# Fitting a nanobody to an HPr domain

A protein surface built from β-strands, loops and a helix poses a mixed chemical problem. Its nonpolar side chains need covering, while any backbone or charged groups that lose contact with water need new polar partners. Here a nanobody faces such a site on an HPr domain-containing protein from Fictibacillus.

Target sequence: MKTYCFLQEKMNSRTISKLVHKANEFEECQIYFEFDNCQMNAKSMLSMSKLSGMAGLCCITAQGQDQQDALEGIREICAGKLV

Starting nanobody: DVQLVESGGGLVQPGGSLRLSCAASGFTSSNVLLGWFRQAPGKEREFIGAIQVRDNKPYYAISERGRFTISRDNSKNTLYLQMNSLRPEDTAVYYCAAVPLRSATIIIEEDFNYWGQGTLVTVSS

Here is the predicted structure of the unmutated complex.
């Protein structure tokens, strides 16, 4: 299950932390952020810190149990809503 | 008033090509992201790609790389989708959409708030 987001400017560390925390709520779901050929494990703060250097189109993939809820939670954080 | 009107849909054979147009009018700012989406019967709407009006830089969904090209003619305010090597799976209603970029640093699919009525593409032998 996929969704896309467009990053107008580099993502700040607070938003990255919220995304990692949210992703870790879904233990039986694999969640990735992908730019071109760069794939980031959404549950890893180290991996996701790369988003601070990126802008443009990002693909977010969720596969596993509760994958729809996982993507919805990720989308809400991207829209600036609290989860 | 913002208006988006798609055209260029039709019937095409597998392996063929088609260019869709989207006439965009009524924008008060060039700080806009224009996008292409499609929806096949019984499927969720799928993002194809987008172009940032200010710099004409295109962006593509990972799954659509290589077959589709997005471009824009500044003088006509027209967005294009060039589709090559068409397959029956590309049969869908194709939509042009727009979102002003002033409201957030991250734009998601749900933020697109201007939509055309769609143009049907049928790929069949």

All structures and binding effects are computed, not measured. Numbering is sequential along each chain rather than by an antibody scheme, and residues belong to the nanobody unless marked as the target's.

In the starting model, Leu33, Gln52 and Tyr59 gather around target Phe6, while framework residues cover target Tyr4. The third binding loop, CDR3, follows the same strand and reaches the helix bearing target Arg75. Each mutant is made from, and compared with, the best design so far.

## Target Phe6 and the flanking CDR3 contacts

Does Tyr59His affect how the nanobody binds the target?

Prediction: It doesn't appear to. Tyr59, in CDR2, rests against target Phe6, Gly56 and Leu57, and of these the smaller histidine gives up only the glycine. Its flat ring may cover enough of the same surface. The starting design stays.

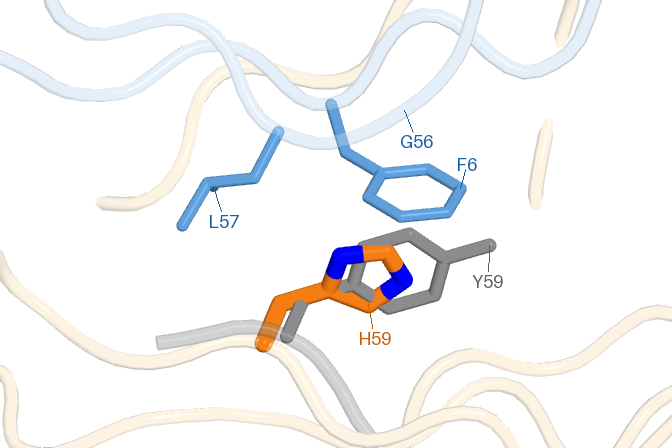
Tyr59His with target Phe6, Gly56 and Leu57, showing the old side chain in gray, the new one in orange and target residues in blue. These views use one predicted model apiece and draw its polar contacts as dashes; the text follows the consensus of the predictions, so the two can differ.

Does Leu33Phe/Tyr59Phe render the nanobody less effective at binding?

Prediction: Yes, less effective. Both original residues touch target Phe6, but the mutant cannot be placed reliably. Added bulk at CDR1 position 33 or loss of the tyrosine hydroxyl could be responsible, and the pair does not separate them.

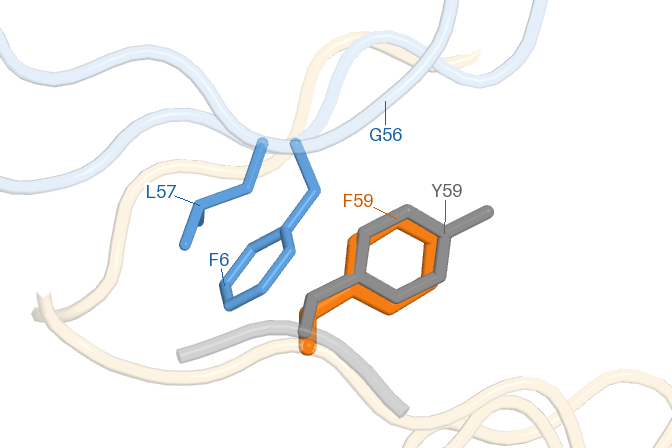
Tyr59Phe with target Phe6, Gly56 and Leu57.

Does Ile108Leu bring about stronger binding than that of the best design so far?

Prediction: No; binding is about level. This CDR3 position keeps its contact with target Arg75 and adds target Ala79. The helix seems to accept either nonpolar isomer, and isoleucine is retained.

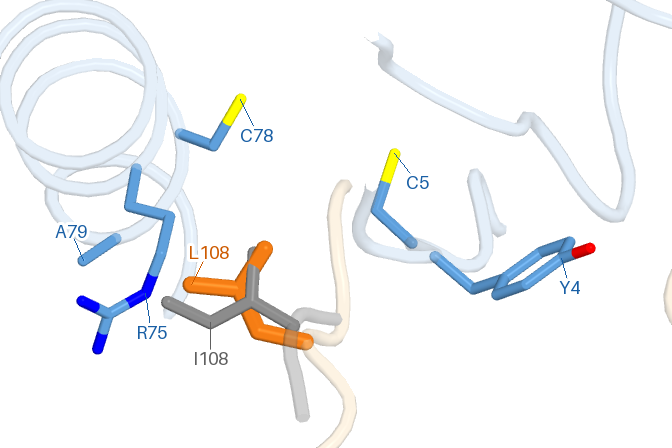
Ile108Leu with target Tyr4, Cys5, Arg75, Cys78 and Ala79.

Is binding diminished in the Leu33Ile/Ile107Tyr mutant?

Prediction: Yes, diminished. Beforehand, Leu33 touches target Phe6, while Ile107 in CDR3 pairs backbones with that residue and leans on target Gln8. No dependable arrangement emerges for the mutant, so the contacts cannot show which substitution is costly.

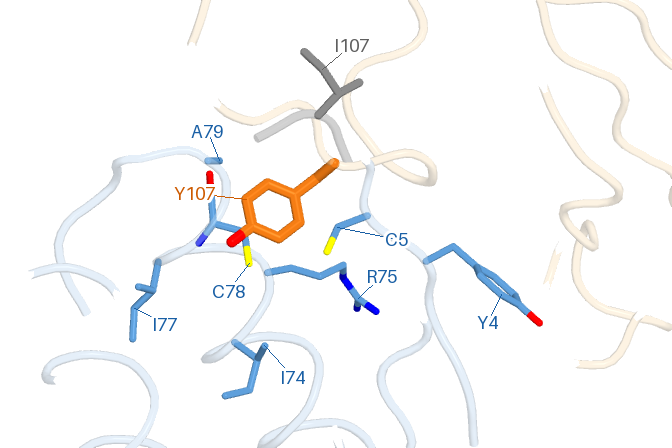
Ile107Tyr, overlaid on the earlier design's pose, with target Tyr4, Cys5, Arg75 and Cys78.

Does Leu33Ile alone affect binding?

Prediction: It seems to: binding weakens. Where leucine meets target Phe6, isoleucine leaves the whole complex uncertain. The two are the same size, but isoleucine branches closer to the backbone, which suggests that shape matters here as well as hydrophobicity.

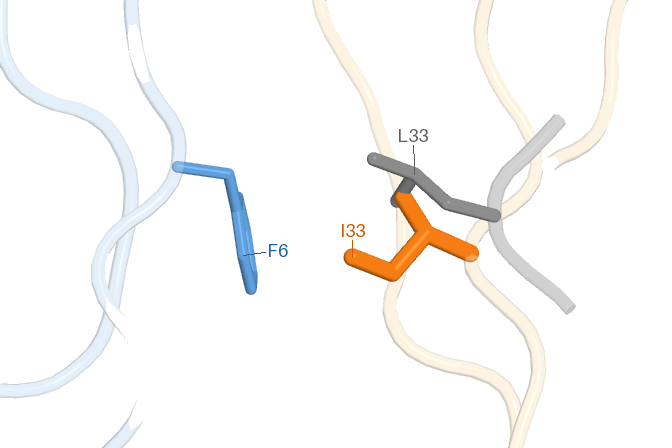
Leu33Ile with target Phe6.

Does Ser30Asp/Ala104Arg make the nanobody a less effective binder?

Prediction: No; it is about equally effective. Position 30 in CDR1 has no lasting target contact as either residue. Position 104 in CDR3 hydrogen-bonds to target Gln8 through its backbone, which alanine and arginine both supply. The pair is not carried forward.

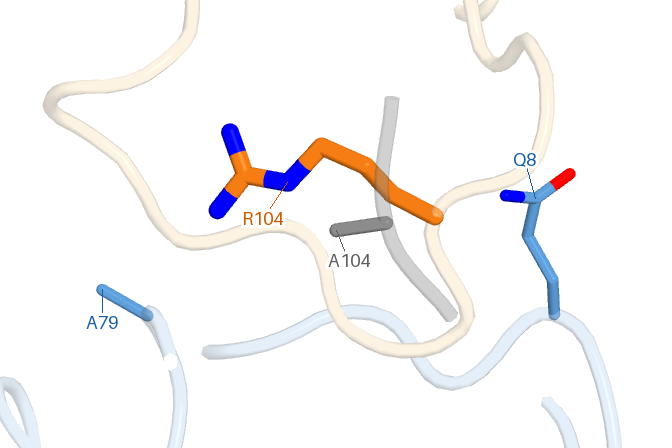
Ala104Arg with target Gln8 and Ala79.

Does Leu33Gly give stronger binding than the best design so far?

Prediction: No, binding weakens greatly. Glycine removes the side chain that meets target Phe6 and may loosen the backbone, and the model finds no trustworthy fit. Together with the isoleucine result, this suggests that the position needs both leucine's bulk and its shape.

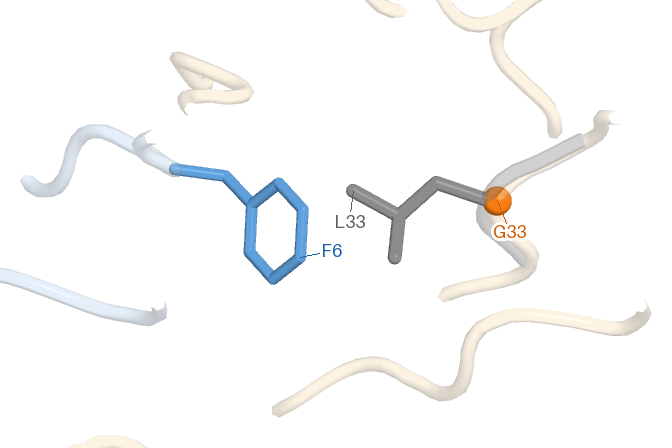
Leu33Gly, overlaid on the earlier design's pose, with target Phe6.

## CDR3 beside target Gln8

Is binding diminished in the Thr105Ala mutant?

Prediction: No; it is enhanced. Threonine pairs backbones with target Gln8 and touches target Glu9, whereas alanine only grazes target Phe6, Leu7 and Cys78. Ala104 takes over that pairing, Ser103 also bonds to target Gln8, and Leu101 reaches target Phe6, although Ile106 and Ile107 lose some contacts. Removing a β-branched side chain may let the loop settle more comfortably. This mutant becomes the best design so far.

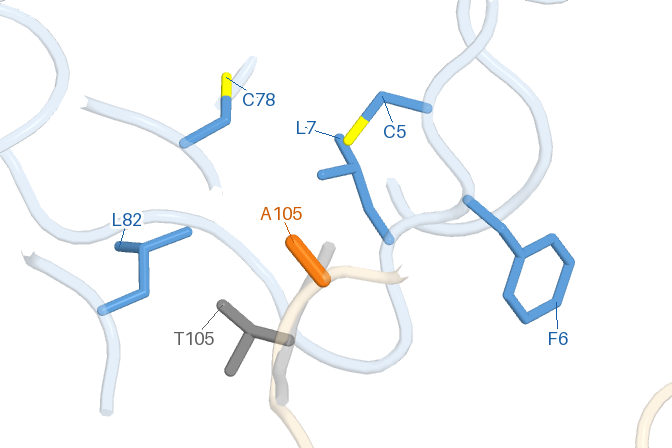
Thr105Ala, with the old binder overlaid on the new pose, near target Cys5, Phe6, Leu7, Cys78 and Leu82.

Does Leu101Tyr/Ser103Tyr change how the nanobody binds?

Prediction: It seems to: binding weakens sharply. Leu101 lies against target Phe6 and Gln8, and both original residues bond to that glutamine through their backbones. The tyrosines lose all this, merely brushing target Val83 and Lys81, respectively. The rings may be too bulky for this stretch, though neither can be blamed alone.

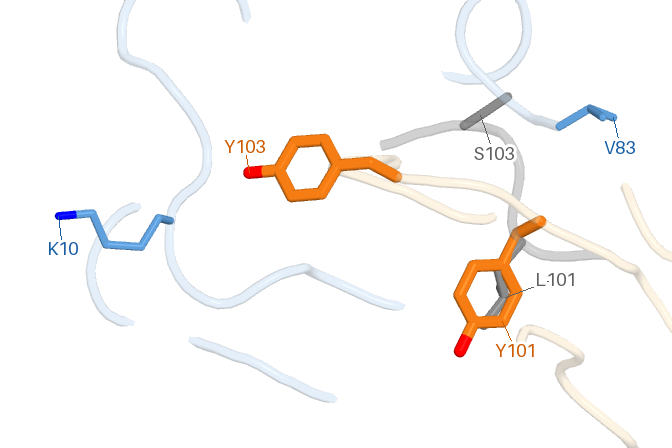
Leu101Tyr/Ser103Tyr, with the old binder overlaid on the new pose, near target Lys10 and Val83.

Does Ile106Asn render the nanobody less effective at binding?

Prediction: Yes, less effective. Ile106 pairs backbones with target Phe6. With asparagine the pose shifts, and the new side chain touches target Leu7 and Cys78 and hydrogen-bonds to the backbone of target Gln8 and Cys78. Those bonds may not repay the cost of taking an amide out of water, and Leu101 also loses target Phe6.

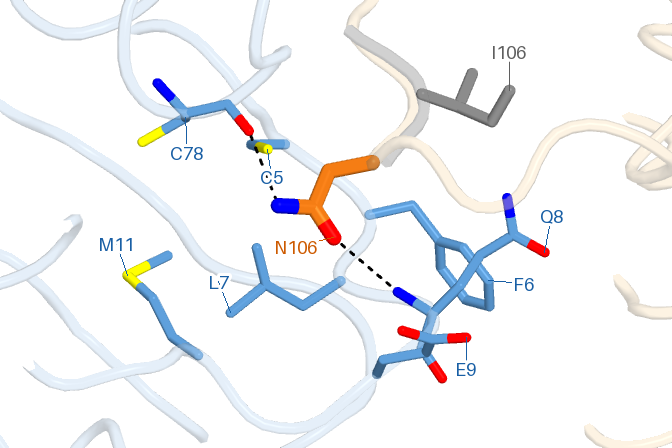
Ile106Asn, with the old binder overlaid on the new pose, near target Phe6, Leu7, Gln8 and Cys78.

Does Leu101Tyr/Ile106Leu bring about stronger binding than that of the best design so far?

Prediction: No, binding is far weaker. Both original residues engage target Phe6, and the mutant has no reliable placement to interpret. Leu101Tyr now appears in two large predicted losses, which makes it suspect without isolating it.

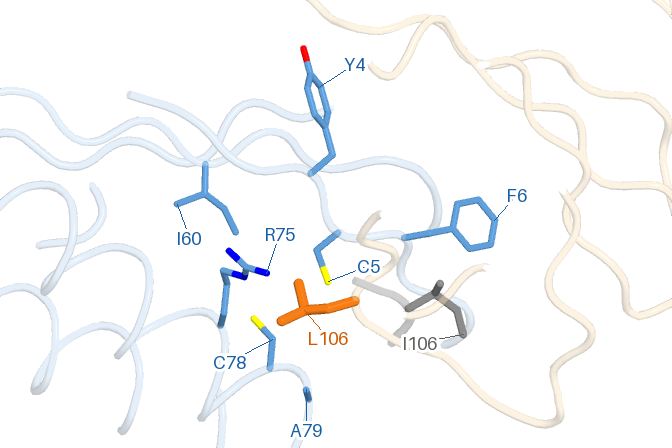
Ile106Leu, overlaid on the earlier design's pose, with target Tyr4, Cys5, Phe6 and Cys78.

## CDR3 near target Tyr4 and Arg75

Is binding diminished in the Ala104Arg/Glu109Leu mutant?

Prediction: No; it is enhanced. Glu109 hydrogen-bonds to target Thr3 and the backbone of target Tyr4, while leucine instead lies against that tyrosine. Arg104 still bonds to target Gln8, but the backbone pairing passes to Ala105, which also meets target Lys10. Nonpolar packing in place of a charge is a plausible benefit, especially as Ala104Arg appears earlier in a neutral pair. That pair has a different background, however, so credit remains shared. Both substitutions join Thr105Ala in the best design so far.

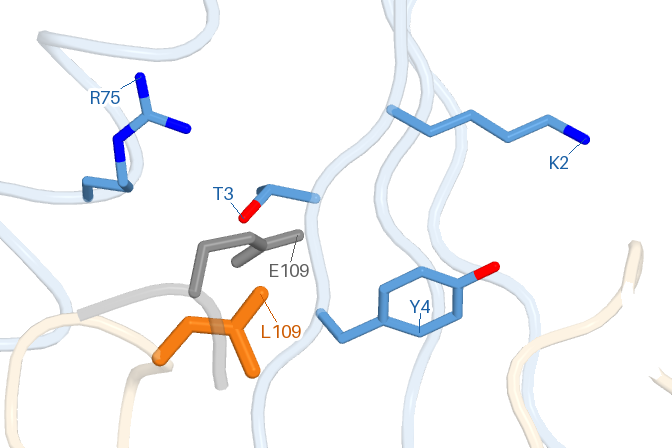
Glu109Leu with target Lys2, Thr3, Tyr4 and Arg75.

Does Glu110Asp affect binding?

Prediction: It seems to: binding weakens greatly. The shorter acid keeps the salt bridge to target Arg75 and adds a hydrogen bond to target Thr3. Elsewhere, despite some new contacts, Leu101 loses its backbone bond to target Gln8 and Ala105 leaves target Lys10. Holding the bridge with a shorter reach may pull the loop out of place.

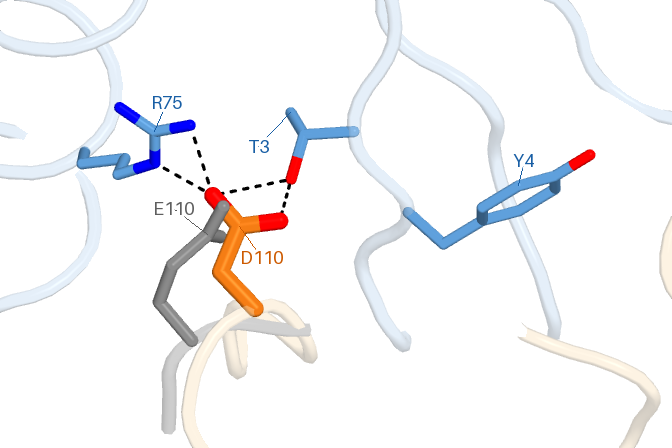
Glu110Asp, with the old binder overlaid on the new pose, near target Thr3, Tyr4 and Arg75.

## CDR3 and the target's Gln8–Lys10 loop

Does Ala105Val/Leu109Glu make the nanobody less effective at binding?

Prediction: Yes, less effective. Valine trades alanine's contacts with target Gln8 and Lys10 for target Cys5, Leu7, Cys78 and Ala79, while Glu109 resumes its bonds to target Thr3 and Tyr4. Restoring β-branching at 105, restoring charge at 109, or both could explain the result.

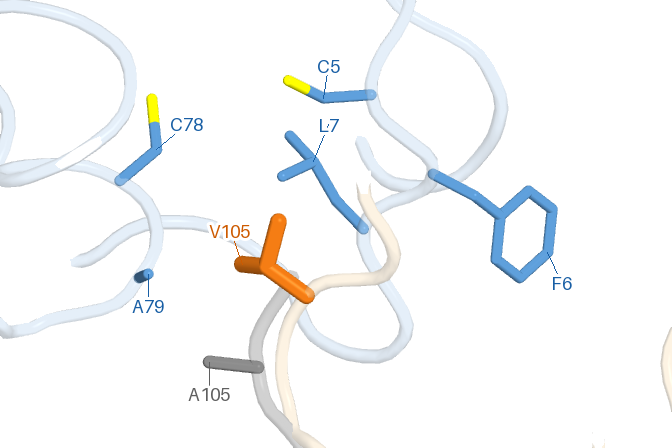
Ala105Val, with the old binder overlaid on the new pose, near target Cys5, Phe6, Leu7, Cys78 and Ala79.

Does Ala105Asn give stronger binding than the best design so far?

Prediction: No; binding roughly matches it. Asparagine keeps the backbone pairing with target Gln8 and adds bonds to the backbone of target Glu9 and Lys10, perhaps only replacing bonds to water. Like alanine, it has no β-branch, which may be why it is tolerated. Alanine stays.

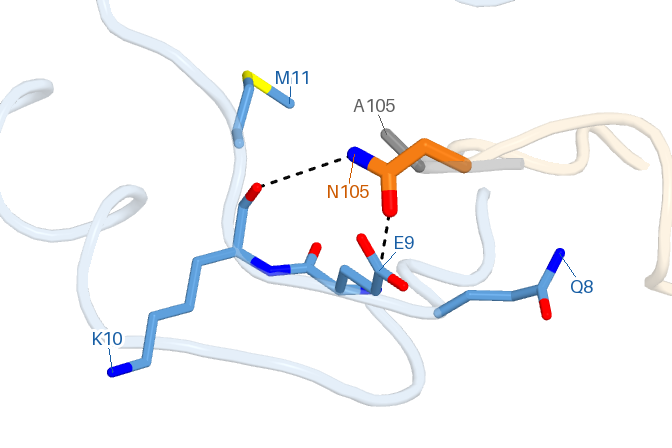
Ala105Asn with target Gln8, Glu9, Lys10 and Met11.

Is binding diminished in the Arg104Ser mutant?

Prediction: Yes, greatly diminished. Both residues bond to target Gln8 through the backbone, so the local contact does not explain the loss. The effect may be indirect: Asp111 replaces Glu110 at target Arg75, Leu101 loses its bond to target Gln8, and Ala105 leaves target Lys10. The latter two changes also accompany Glu110Asp, suggesting a similar disturbance of the loop.

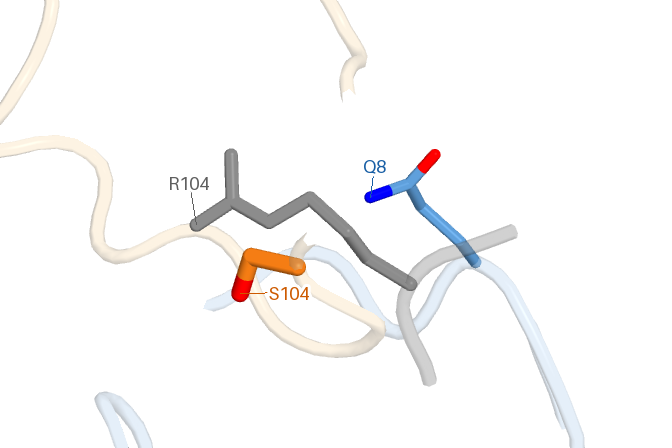
Arg104Ser with target Gln8.

## The whole interface

The best design overall carries Ala104Arg/Thr105Ala/Glu109Leu. It is predicted to bind far better than the starting nanobody, with a confidently modelled interface.

Final sequence: DVQLVESGGGLVQPGGSLRLSCAASGFTSSNVLLGWFRQAPGKEREFIGAIQVRDNKPYYAISERGRFTISRDNSKNTLYLQMNSLRPEDTAVYYCAAVPLRSRAIIILEDFNYWGQGTLVTVSS

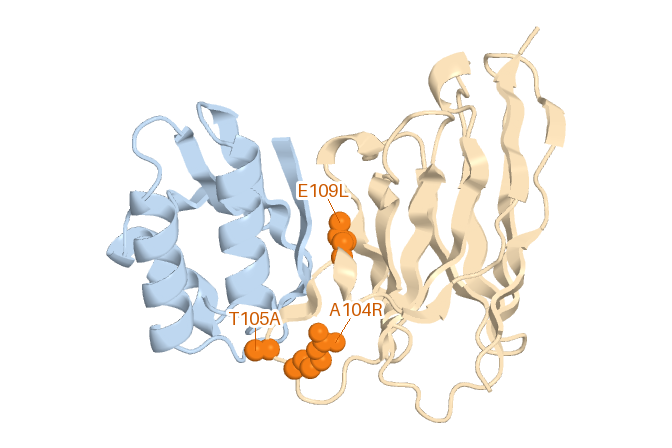
The final complex, with the target in pale blue, the nanobody in pale orange and the Ala104Arg/Thr105Ala/Glu109Leu side chains as orange spheres.

The predictions favor a closely fitted cover over the target's aromatic residues. Leu33, Gln52, Tyr59 and Leu101 surround target Phe6, while Phe47, Ala61 and Leu109 meet target Tyr4. Position 33 prefers leucine to both isoleucine and glycine, whereas position 59 accepts histidine as well as tyrosine.

They also favor a CDR3 whose backbone bonds to target Gln8 through positions 101, 104 and 105, and to target Phe6 through 107. Arginine suits position 104 far better than serine, and 105 does best without a β-branch, as alanine or asparagine. Nonpolar Ile106 sits among target Cys5, Leu7, Met11 and Cys78, an aliphatic residue at 108 covers the helix, and 110 calls for glutamate's full reach to target Arg75.

The changes to avoid are shrinking or reshaping Leu33, placing asparagine at 106, shortening Glu110 and, less certainly, placing tyrosine at 101 or glutamate at 109. In these models, a new local contact appears to count for less than the seating of the whole loop.